The target is 3-dehydroquinate dehydratase from Stappiaceae.

Target sequence: MTETTPICAAVLTTRGSAVDVLLQDVCETLRRNGHHVSGVLQRQAEAVDTCCADMGLELLSTGERIEISQPLGKASRGCRLDPRGLAEITARLMRELDAFPDLLVLNRFGKGEQDGQGFRQLIAAAVERNIPVLTAVRPPYLEDWRSFTGTLSVELPENTAGILRWCAAVVEAPLARAAHG

Starting minibinder sequence: MSEEERERRRKIERFMEEAAQGDFEDPYDRMEQMNAQLPHMEYMTVSDFEYLIKVTKEAIKRAKDEENRELLEDMLALGKQALEERKKEEARQ

Computed backbone of the complex, before any changes:
Amino acid sequence: MTETTPICAAVLTTRGSAVDVLLQDVCETLRRNGHHVSGVLQRQAEAVDTCCADMGLELLSTGERIEISQPLGKASRGCRLDPRGLAEITARLMRELDAFPDLLVLNRFGKGEQDGQGFRQLIAAAVERNIPVLTAVRPPYLEDWRSFTGTLSVELPENTAGILRWCAAVVEAPLARAAHG
Amino acid sequence: MSEEERERRRKIERFMEEAAQGDFEDPYDRMEQMNAQLPHMEYMTVSDFEYLIKVTKEAIKRAKDEENRELLEDMLALGKQALEERKKEEARQ
Repeated sequence: MTETTPICAAVLTTRGSAVDVLLQDVCETLRRNGHHVSGVLQRQAEAVDTCCADMGLELLSTGERIEISQPLGKASRGCRLDPRGLAEITARLMRELDAFPDLLVLNRFGKGEQDGQGFRQLIAAAVERNIPVLTAVRPPYLEDWRSFTGTLSVELPENTAGILRWCAAVVEAPLARAAHG
Repeated sequence: MSEEERERRRKIERFMEEAAQGDFEDPYDRMEQMNAQLPHMEYMTVSDFEYLIKVTKEAIKRAKDEENRELLEDMLALGKQALEERKKEEARQ
């Protein structure tokens, strides 16, 4: 049995803002090393409250920020999903898979994915194309991540060096992916 | 009441209990919980929204912490806005 690195990884996290920074650092490092990284990240917002203005996702390919939330109204400081933004992100990322990026990075596997929606189809499409996927998962959604990916995934601690070791292993093994292309 | 109506009400109860007891320190998770209601609200009657408001108010009393209470208050605000809009739609018909 040849040992192969699982094609999917999820960073186990309990703090969303901390993992967002880690994922950004990983993506910047991979890009400096010349790798083609596709995906979305939630970058750290300005020092304001958690209102809707801070709930955008940045497309890694273009740097474009797409809002994924909308305000509830004047009586509330909360936000709800703007499905137009998430649909636009998903459509763009699906098209980007046809350029065969070295890695797809998705900010979260969470409630939407637990409910059978969100990025599930995108992850499946990436795996079908032998494109590695890196995401983050919080404890309430971990069982659904495991059920979804089966033996195709590994779980990583919130550790930049460990995440980069997995990344290097999957982006530096193109012959295995090309042999199936 | 129809079986479809009973199922909508059971879903309302489950969603509000999840919001009352879940882990919502991450604003992303809170936004996603709010979103879980949206597909079901399209088919809700005025009576369903009144039930949602009642259940949400009761869930606020059981919220495990301040983060969950804030989420439920946002869900309540969404429900009240949707109720008023549905009443206007029904009055125009």

All structures and changes in binding described here are computed predictions, not measurements.

The first mutant changes binder methionine 31 to aspartate and aspartate 74 to lysine, and ranks lower than the starting design, which remains the incumbent. Met31, in helix 2, lies against target Met55, Ile68, Ser69, Arg80 and Leu81, while Asp74, in helix 4, hydrogen-bonds to target Ser76. The mutant cannot be placed reliably. Burying a charge in that largely nonpolar patch is probably costly, but either substitution could be responsible.

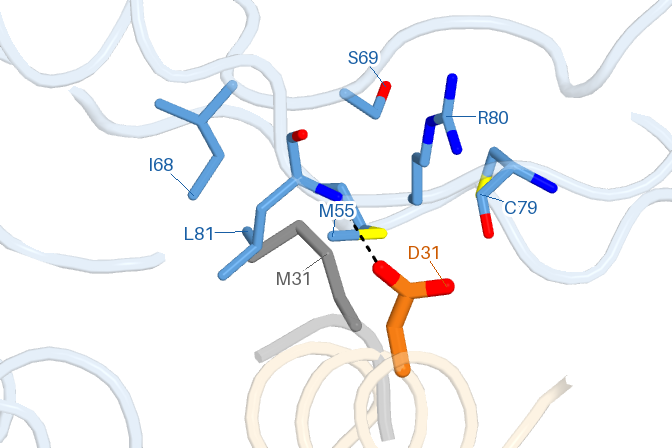
Methionine 31 to aspartate, with the old side chain gray, the new one orange and target residues, including Met55, Ile68 and Leu81, blue. Each close-up shows one of several predicted models, with close polar atoms joined by dashes; the text goes by what most predictions agree on, which may be fewer bonds.

Changing binder asparagine 35 to phenylalanine also gives a lower rank. Asn35, in helix 2, rests against target Leu81. The ring may be too bulky there, though the mutant's position on the target is uncertain.

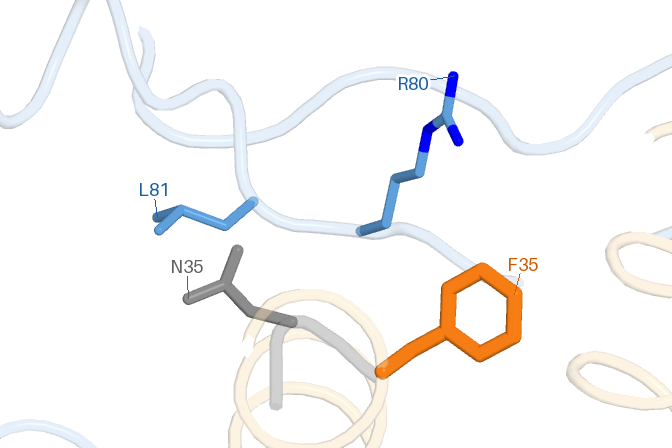
Asparagine 35 to phenylalanine, overlaid on the incumbent's pose beside target Arg80 and Leu81.

With binder tyrosine 28 to serine and glutamine 81 to tyrosine, the design ranks lower. Tyr28, in helix 2, spans target Gln42, Met55, Ile68 and Arg108, whereas Gln81, in helix 4, has no lasting contact. No dependable complex emerges. Loss of the broad aromatic surface at position 28 is the likelier cause, although it is not isolated.

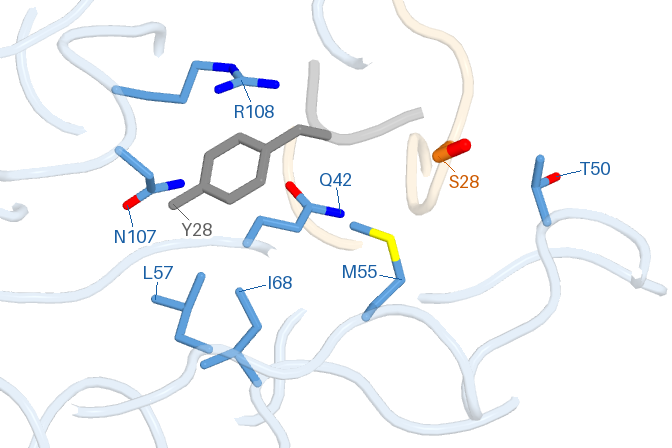
Tyrosine 28 to serine, overlaid on the incumbent's pose among target Gln42, Met55, Ile68 and Arg108.

The substitution of binder aspartate 29 to glutamate ranks higher. This helix 2 residue keeps its salt bridge to target Arg138 and now also lies against that arginine, while binder Tyr28 gains contact with target Leu57. The extra methylene plausibly lets the acid reach its partner more comfortably. Glu29 is carried forward in the new incumbent.

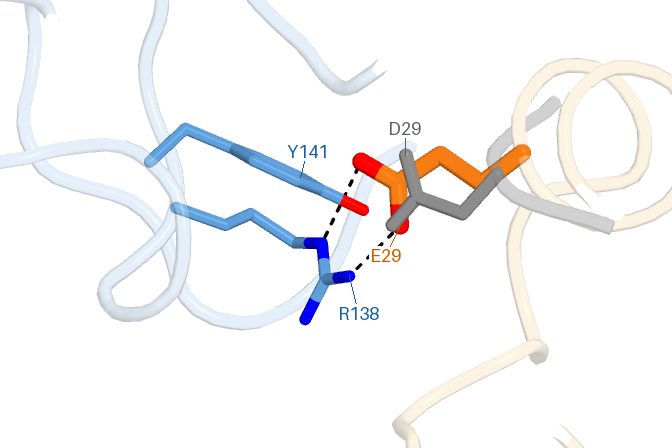
Aspartate 29 to glutamate, with target Arg138 and Tyr141.

A mutant combining binder glutamate 25 to isoleucine and glutamate 29 to proline ranks far lower. In the incumbent, Glu25, in the loop before helix 2, hydrogen-bonds to target Ser17, and Glu29 pairs with target Arg138. Neither new side chain can make those bonds, and proline may distort the helix, but there is no trustworthy pose to confirm this.

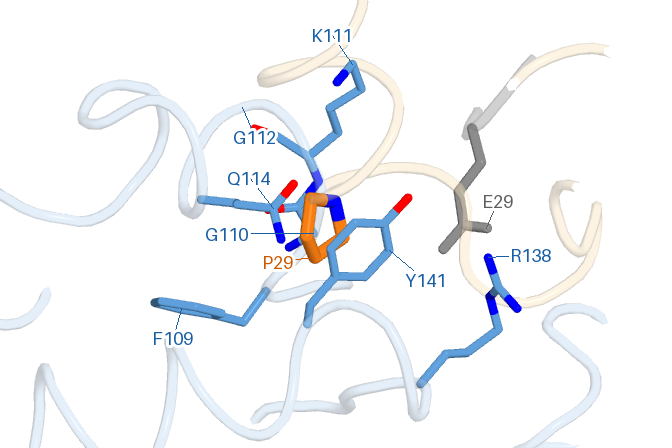
Glutamate 29 to proline, overlaid on the incumbent's pose near target Lys111, Arg138 and Tyr141.

Binder glutamate 29 to isoleucine with aspartate 74 to proline likewise ranks far lower. The pair removes the acid facing target Arg138 and the one that touches target Leu72 and bonds to Ser76. Placement becomes unreliable, perhaps through these losses or because proline disrupts helix 4.

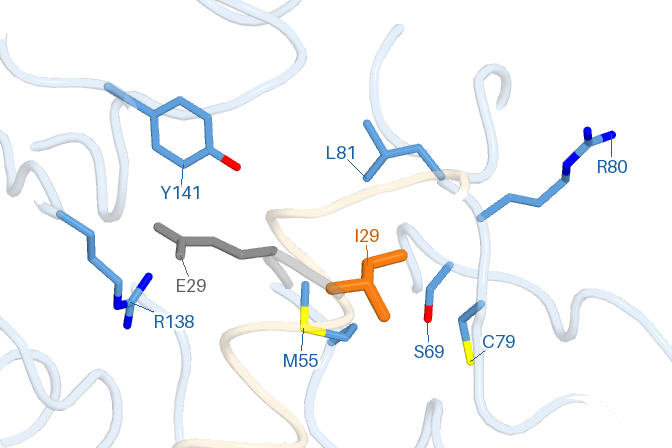
Glutamate 29 to isoleucine, with target residues including Arg138 and Tyr141.

Changing binder aspartate 23 to glutamate puts the mutant far lower in rank. The loop residue Asp23 only grazes target Arg138 in the incumbent, yet lengthening it leaves no well-defined complex. The contacts do not explain so large an effect.

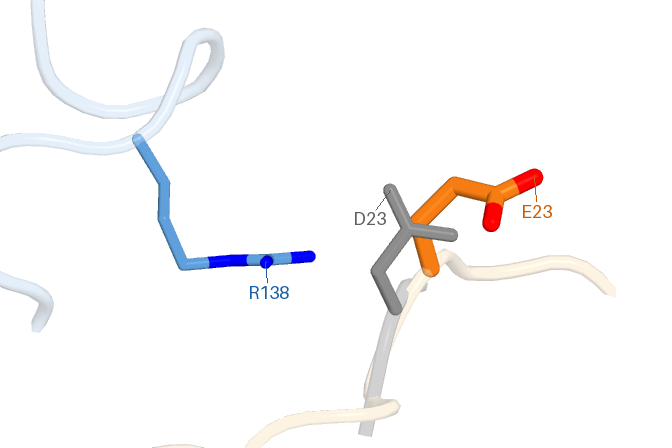
Aspartate 23 to glutamate, with target Arg138.

The next mutant carries binder aspartate 23 to glutamine and aspartate 74 to leucine, and ranks far lower. It gives up a charge near target Arg138 and the side chain that bonds to target Ser76. Its binding mode is unresolved, and the two effects cannot be separated here.

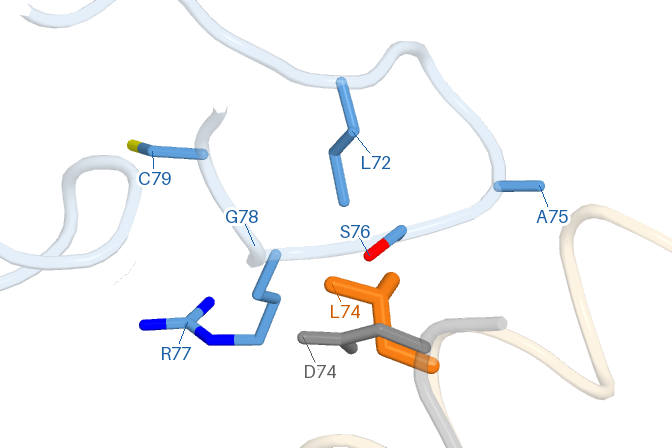
Aspartate 74 to leucine, overlaid on the incumbent's pose beside target Leu72, Ala75 and Ser76.

Together, binder methionine 16 to asparagine and glutamate 32 to glutamine rank far higher. Position 16, in helix 1, has no stable target contact before or after. Glu32, in helix 2, sits near the like charge of target Glu113, whereas neutral Gln32 hydrogen-bonds to it. Gln32 retains contact with target Leu81 and Lys111 and a bond to the Lys111 backbone, though not the one to Gly112. Binder Glu29 also gains contact with target Tyr141. Replacing repulsion with a hydrogen bond is the likely benefit, but neither substitution is tested alone. Both enter the incumbent.

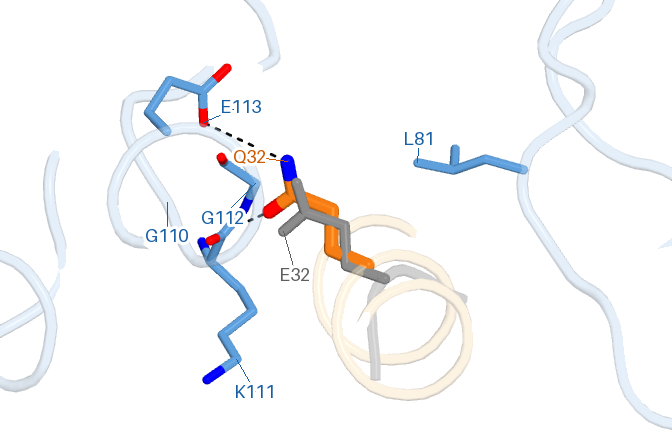
Glutamate 32 to glutamine, with target Leu81, Lys111, Gly112 and Glu113.

Against this incumbent, binder alanine 19 to valine with aspartate 23 to glutamate ranks far lower. Position 19, in helix 1, stays clear of the target. Asp23 brushes target Thr14 and Arg138, and Glu23 makes a backbone hydrogen bond with Arg138. However, binder Gln32, Asn35 and Leu78 lose interactions with target Glu113, Leu81 and Leu72, respectively. Given the earlier result for Glu23 alone, the loop change may shift the wider interface.

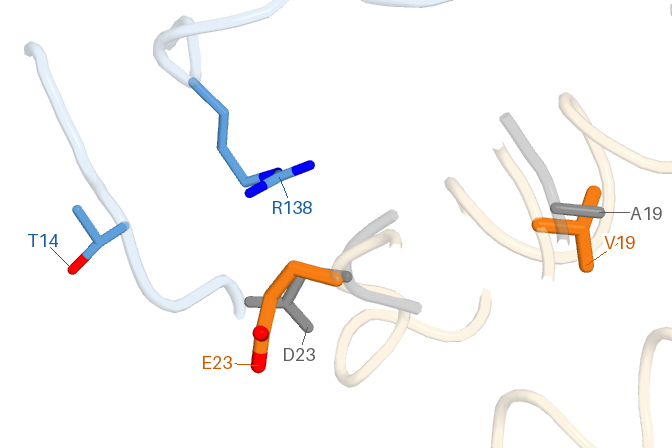
Aspartate 23 to glutamate and alanine 19 to valine, with target Thr14 and Arg138.

Changing binder glutamate 25 to glutamine leaves the rank about level. The amide keeps the hydrogen bond to the backbone of target Gly16, drops the one to Ser17 and leans on Arg15. That target arginine gains a salt bridge with binder Asp23 but also comes near the positive binder Lys64, while binder Asp26 loses contact with Gly16. Gains and losses appear to cancel, and the incumbent keeps Glu25.

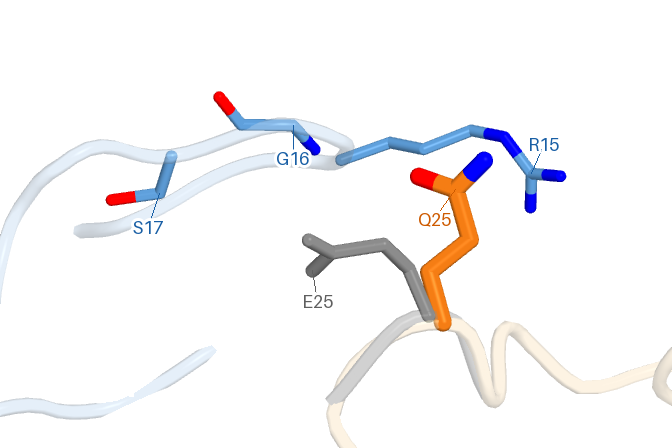
Glutamate 25 to glutamine, with target Arg15, Gly16 and Ser17.

Binder glutamate 25 to alanine ranks far lower. The bonds to target Gly16 and Ser17 both disappear, binder Glu29 parts from target Tyr141, and binder Met31 trades target Cys79 for Ile68. Since glutamine is tolerated, position 25 seems to need reach and hydrogen bonding more than charge.

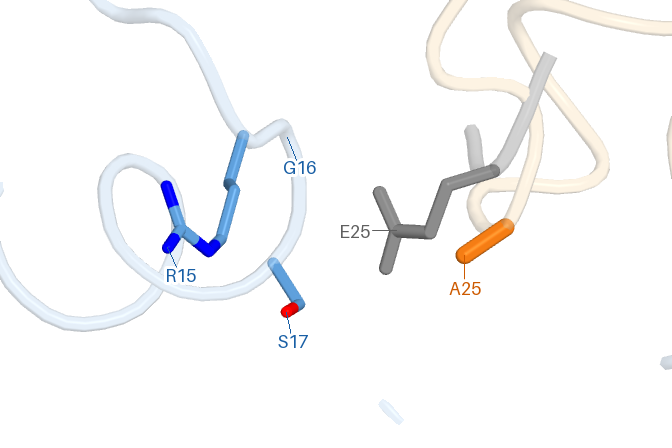
Glutamate 25 to alanine, with target Arg15, Gly16 and Ser17.

With binder aspartate 26 to glutamate and leucine 78 to tyrosine, the rank is far lower. Asp26, in the loop, touches target Gly16, hydrogen-bonds to Gln42 and forms a salt bridge with Arg108. Glu26 keeps only the salt bridge and approaches the like charge of target Asp20. The binder's hydrogen bonds to target Ser17 and Glu113 are also lost. Tyr78, in helix 4, meets target Leu72 as leucine does, so the longer acid is the more likely, though unproven, cause.

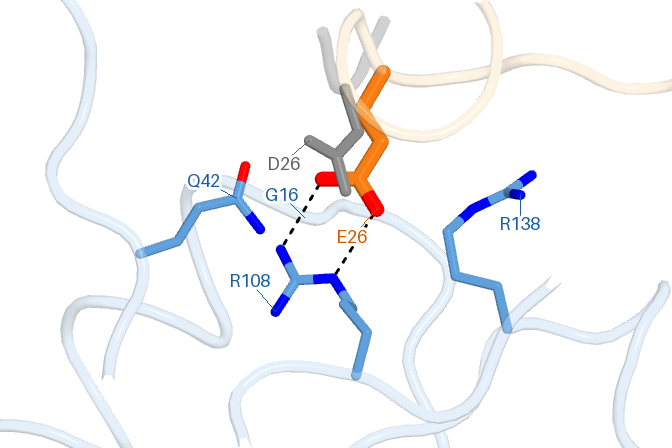
Aspartate 26 to glutamate, with target Gly16, Gln42, Arg108 and Arg138.

On its own, binder aspartate 74 to leucine ranks far lower. Asp74 fits against target Leu72 and Ser76 and hydrogen-bonds to the serine. Leucine cannot supply that bond, which may be why the mutant finds no convincing position on the target.

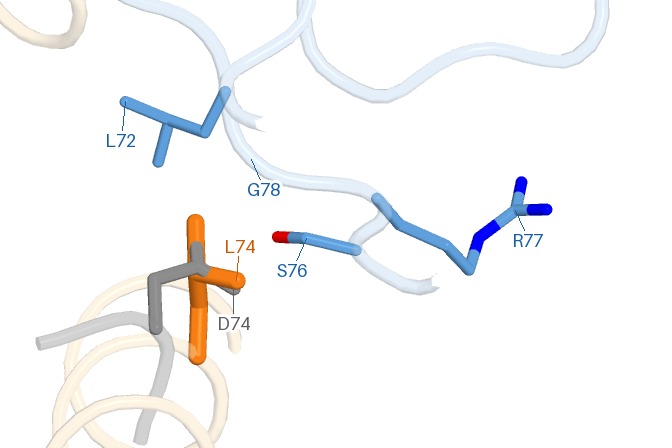
Aspartate 74 to leucine, with target Leu72, Ser76, Arg77 and Gly78.

A mutant with binder alanine 19 to valine and phenylalanine 49 to alanine ranks lower. Neither position, in helices 1 and 3 respectively, holds a target contact before or after. Even so, binder Glu25 loses its bond to target Gly16 and Glu29 its packing against target Arg138, while binder Asp23 and Gln33 gain contacts. The effect is presumably indirect, perhaps through the binder's own fold.

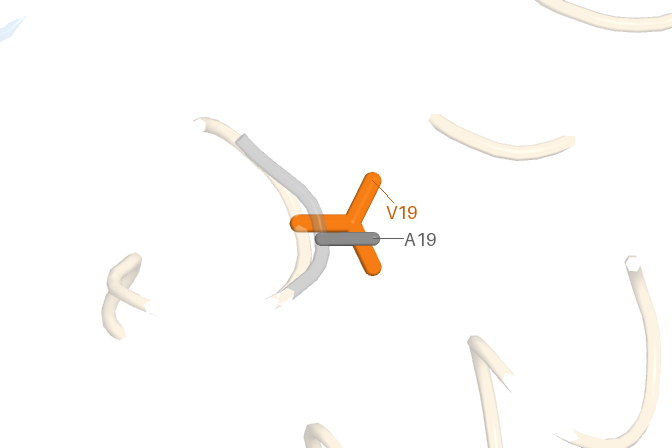
Alanine 19 to valine, with no target residue near enough to draw.

Changing binder aspartate 74 to glutamate lowers the rank. Glu74 touches target Leu72 and Gly78 but no longer bonds to Ser76. Despite new contacts by binder Met31 and Gln33, hydrogen bonds from Gln32 to target Lys111 and Glu113, and from Asn35 to target Leu81, are lost. Charge alone appears insufficient at position 74, where aspartate's length seems to suit the serine.

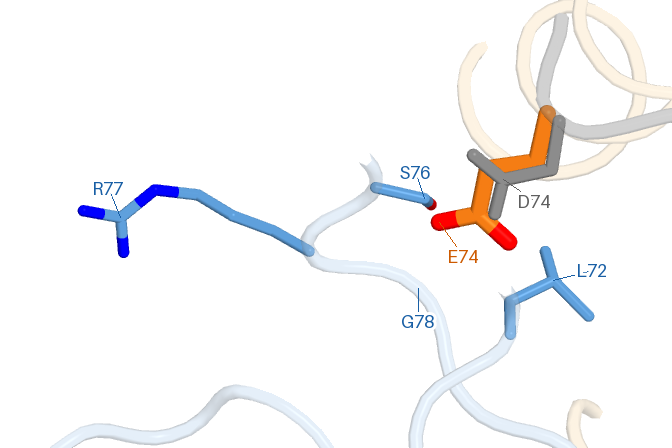
Aspartate 74 to glutamate, with target Leu72, Ser76 and Gly78.

Binder glutamate 29 to histidine ranks far lower. The ring lies against target Arg108, Arg138 and Tyr141 but makes neither glutamate's salt bridge to Arg138 nor its hydrogen bond to Tyr141. Binder Glu25 pairs with Arg138 instead and gives up target Ser17, suggesting that packing cannot replace an acid at position 29.

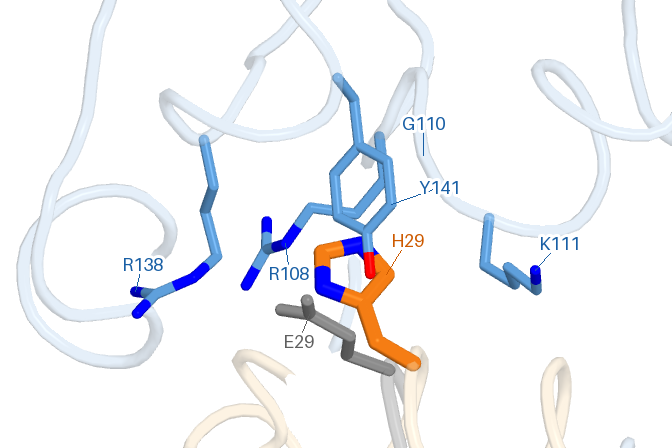
Glutamate 29 to histidine, with target Arg108, Arg138 and Tyr141.

The best design overall carries methionine 16 to asparagine, aspartate 29 to glutamate and glutamate 32 to glutamine. It ranks far higher than the start, and its interface is predicted with confidence.

Final sequence: MSEEERERRRKIERFNEEAAQGDFEDPYERMQQMNAQLPHMEYMTVSDFEYLIKVTKEAIKRAKDEENRELLEDMLALGKQALEERKKEEARQ

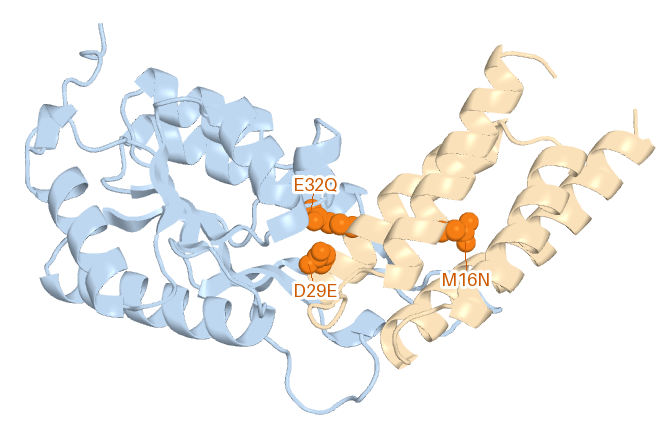
The final complex, with the target pale blue, the binder pale orange and side chains that differ from the start as orange spheres.

Against this target, the predictions favor a binder whose helix 2 combines a nonpolar center with matched polar groups. Aromatic Tyr28 and flexible, hydrophobic Met31 cover the patch formed by target Met55, Leu57, Ile68 and Leu81, and compact Asn35 bonds to the Leu81 backbone. Position 29 does best with a long acid reaching target Arg138 and Tyr141. A neutral amide appears to suit position 32, beside target Glu113, although that gain comes jointly with Asn16.

On the flanks, the predictions favor a long hydrogen-bonding side chain at binder position 25, aspartate at 74 for target Ser76, aspartate at 23, and probably aspartate at 26 for target Gln42 and Arg108. They disfavor lengthening these short acids, replacing hydrogen-bonding residues with nonpolar ones, removing the acid at 29 and placing a bulky ring at 35. With less certainty, because the evidence comes from paired substitutions, they also disfavor a charge at 31, a small residue at 28 and proline in the contacting helices.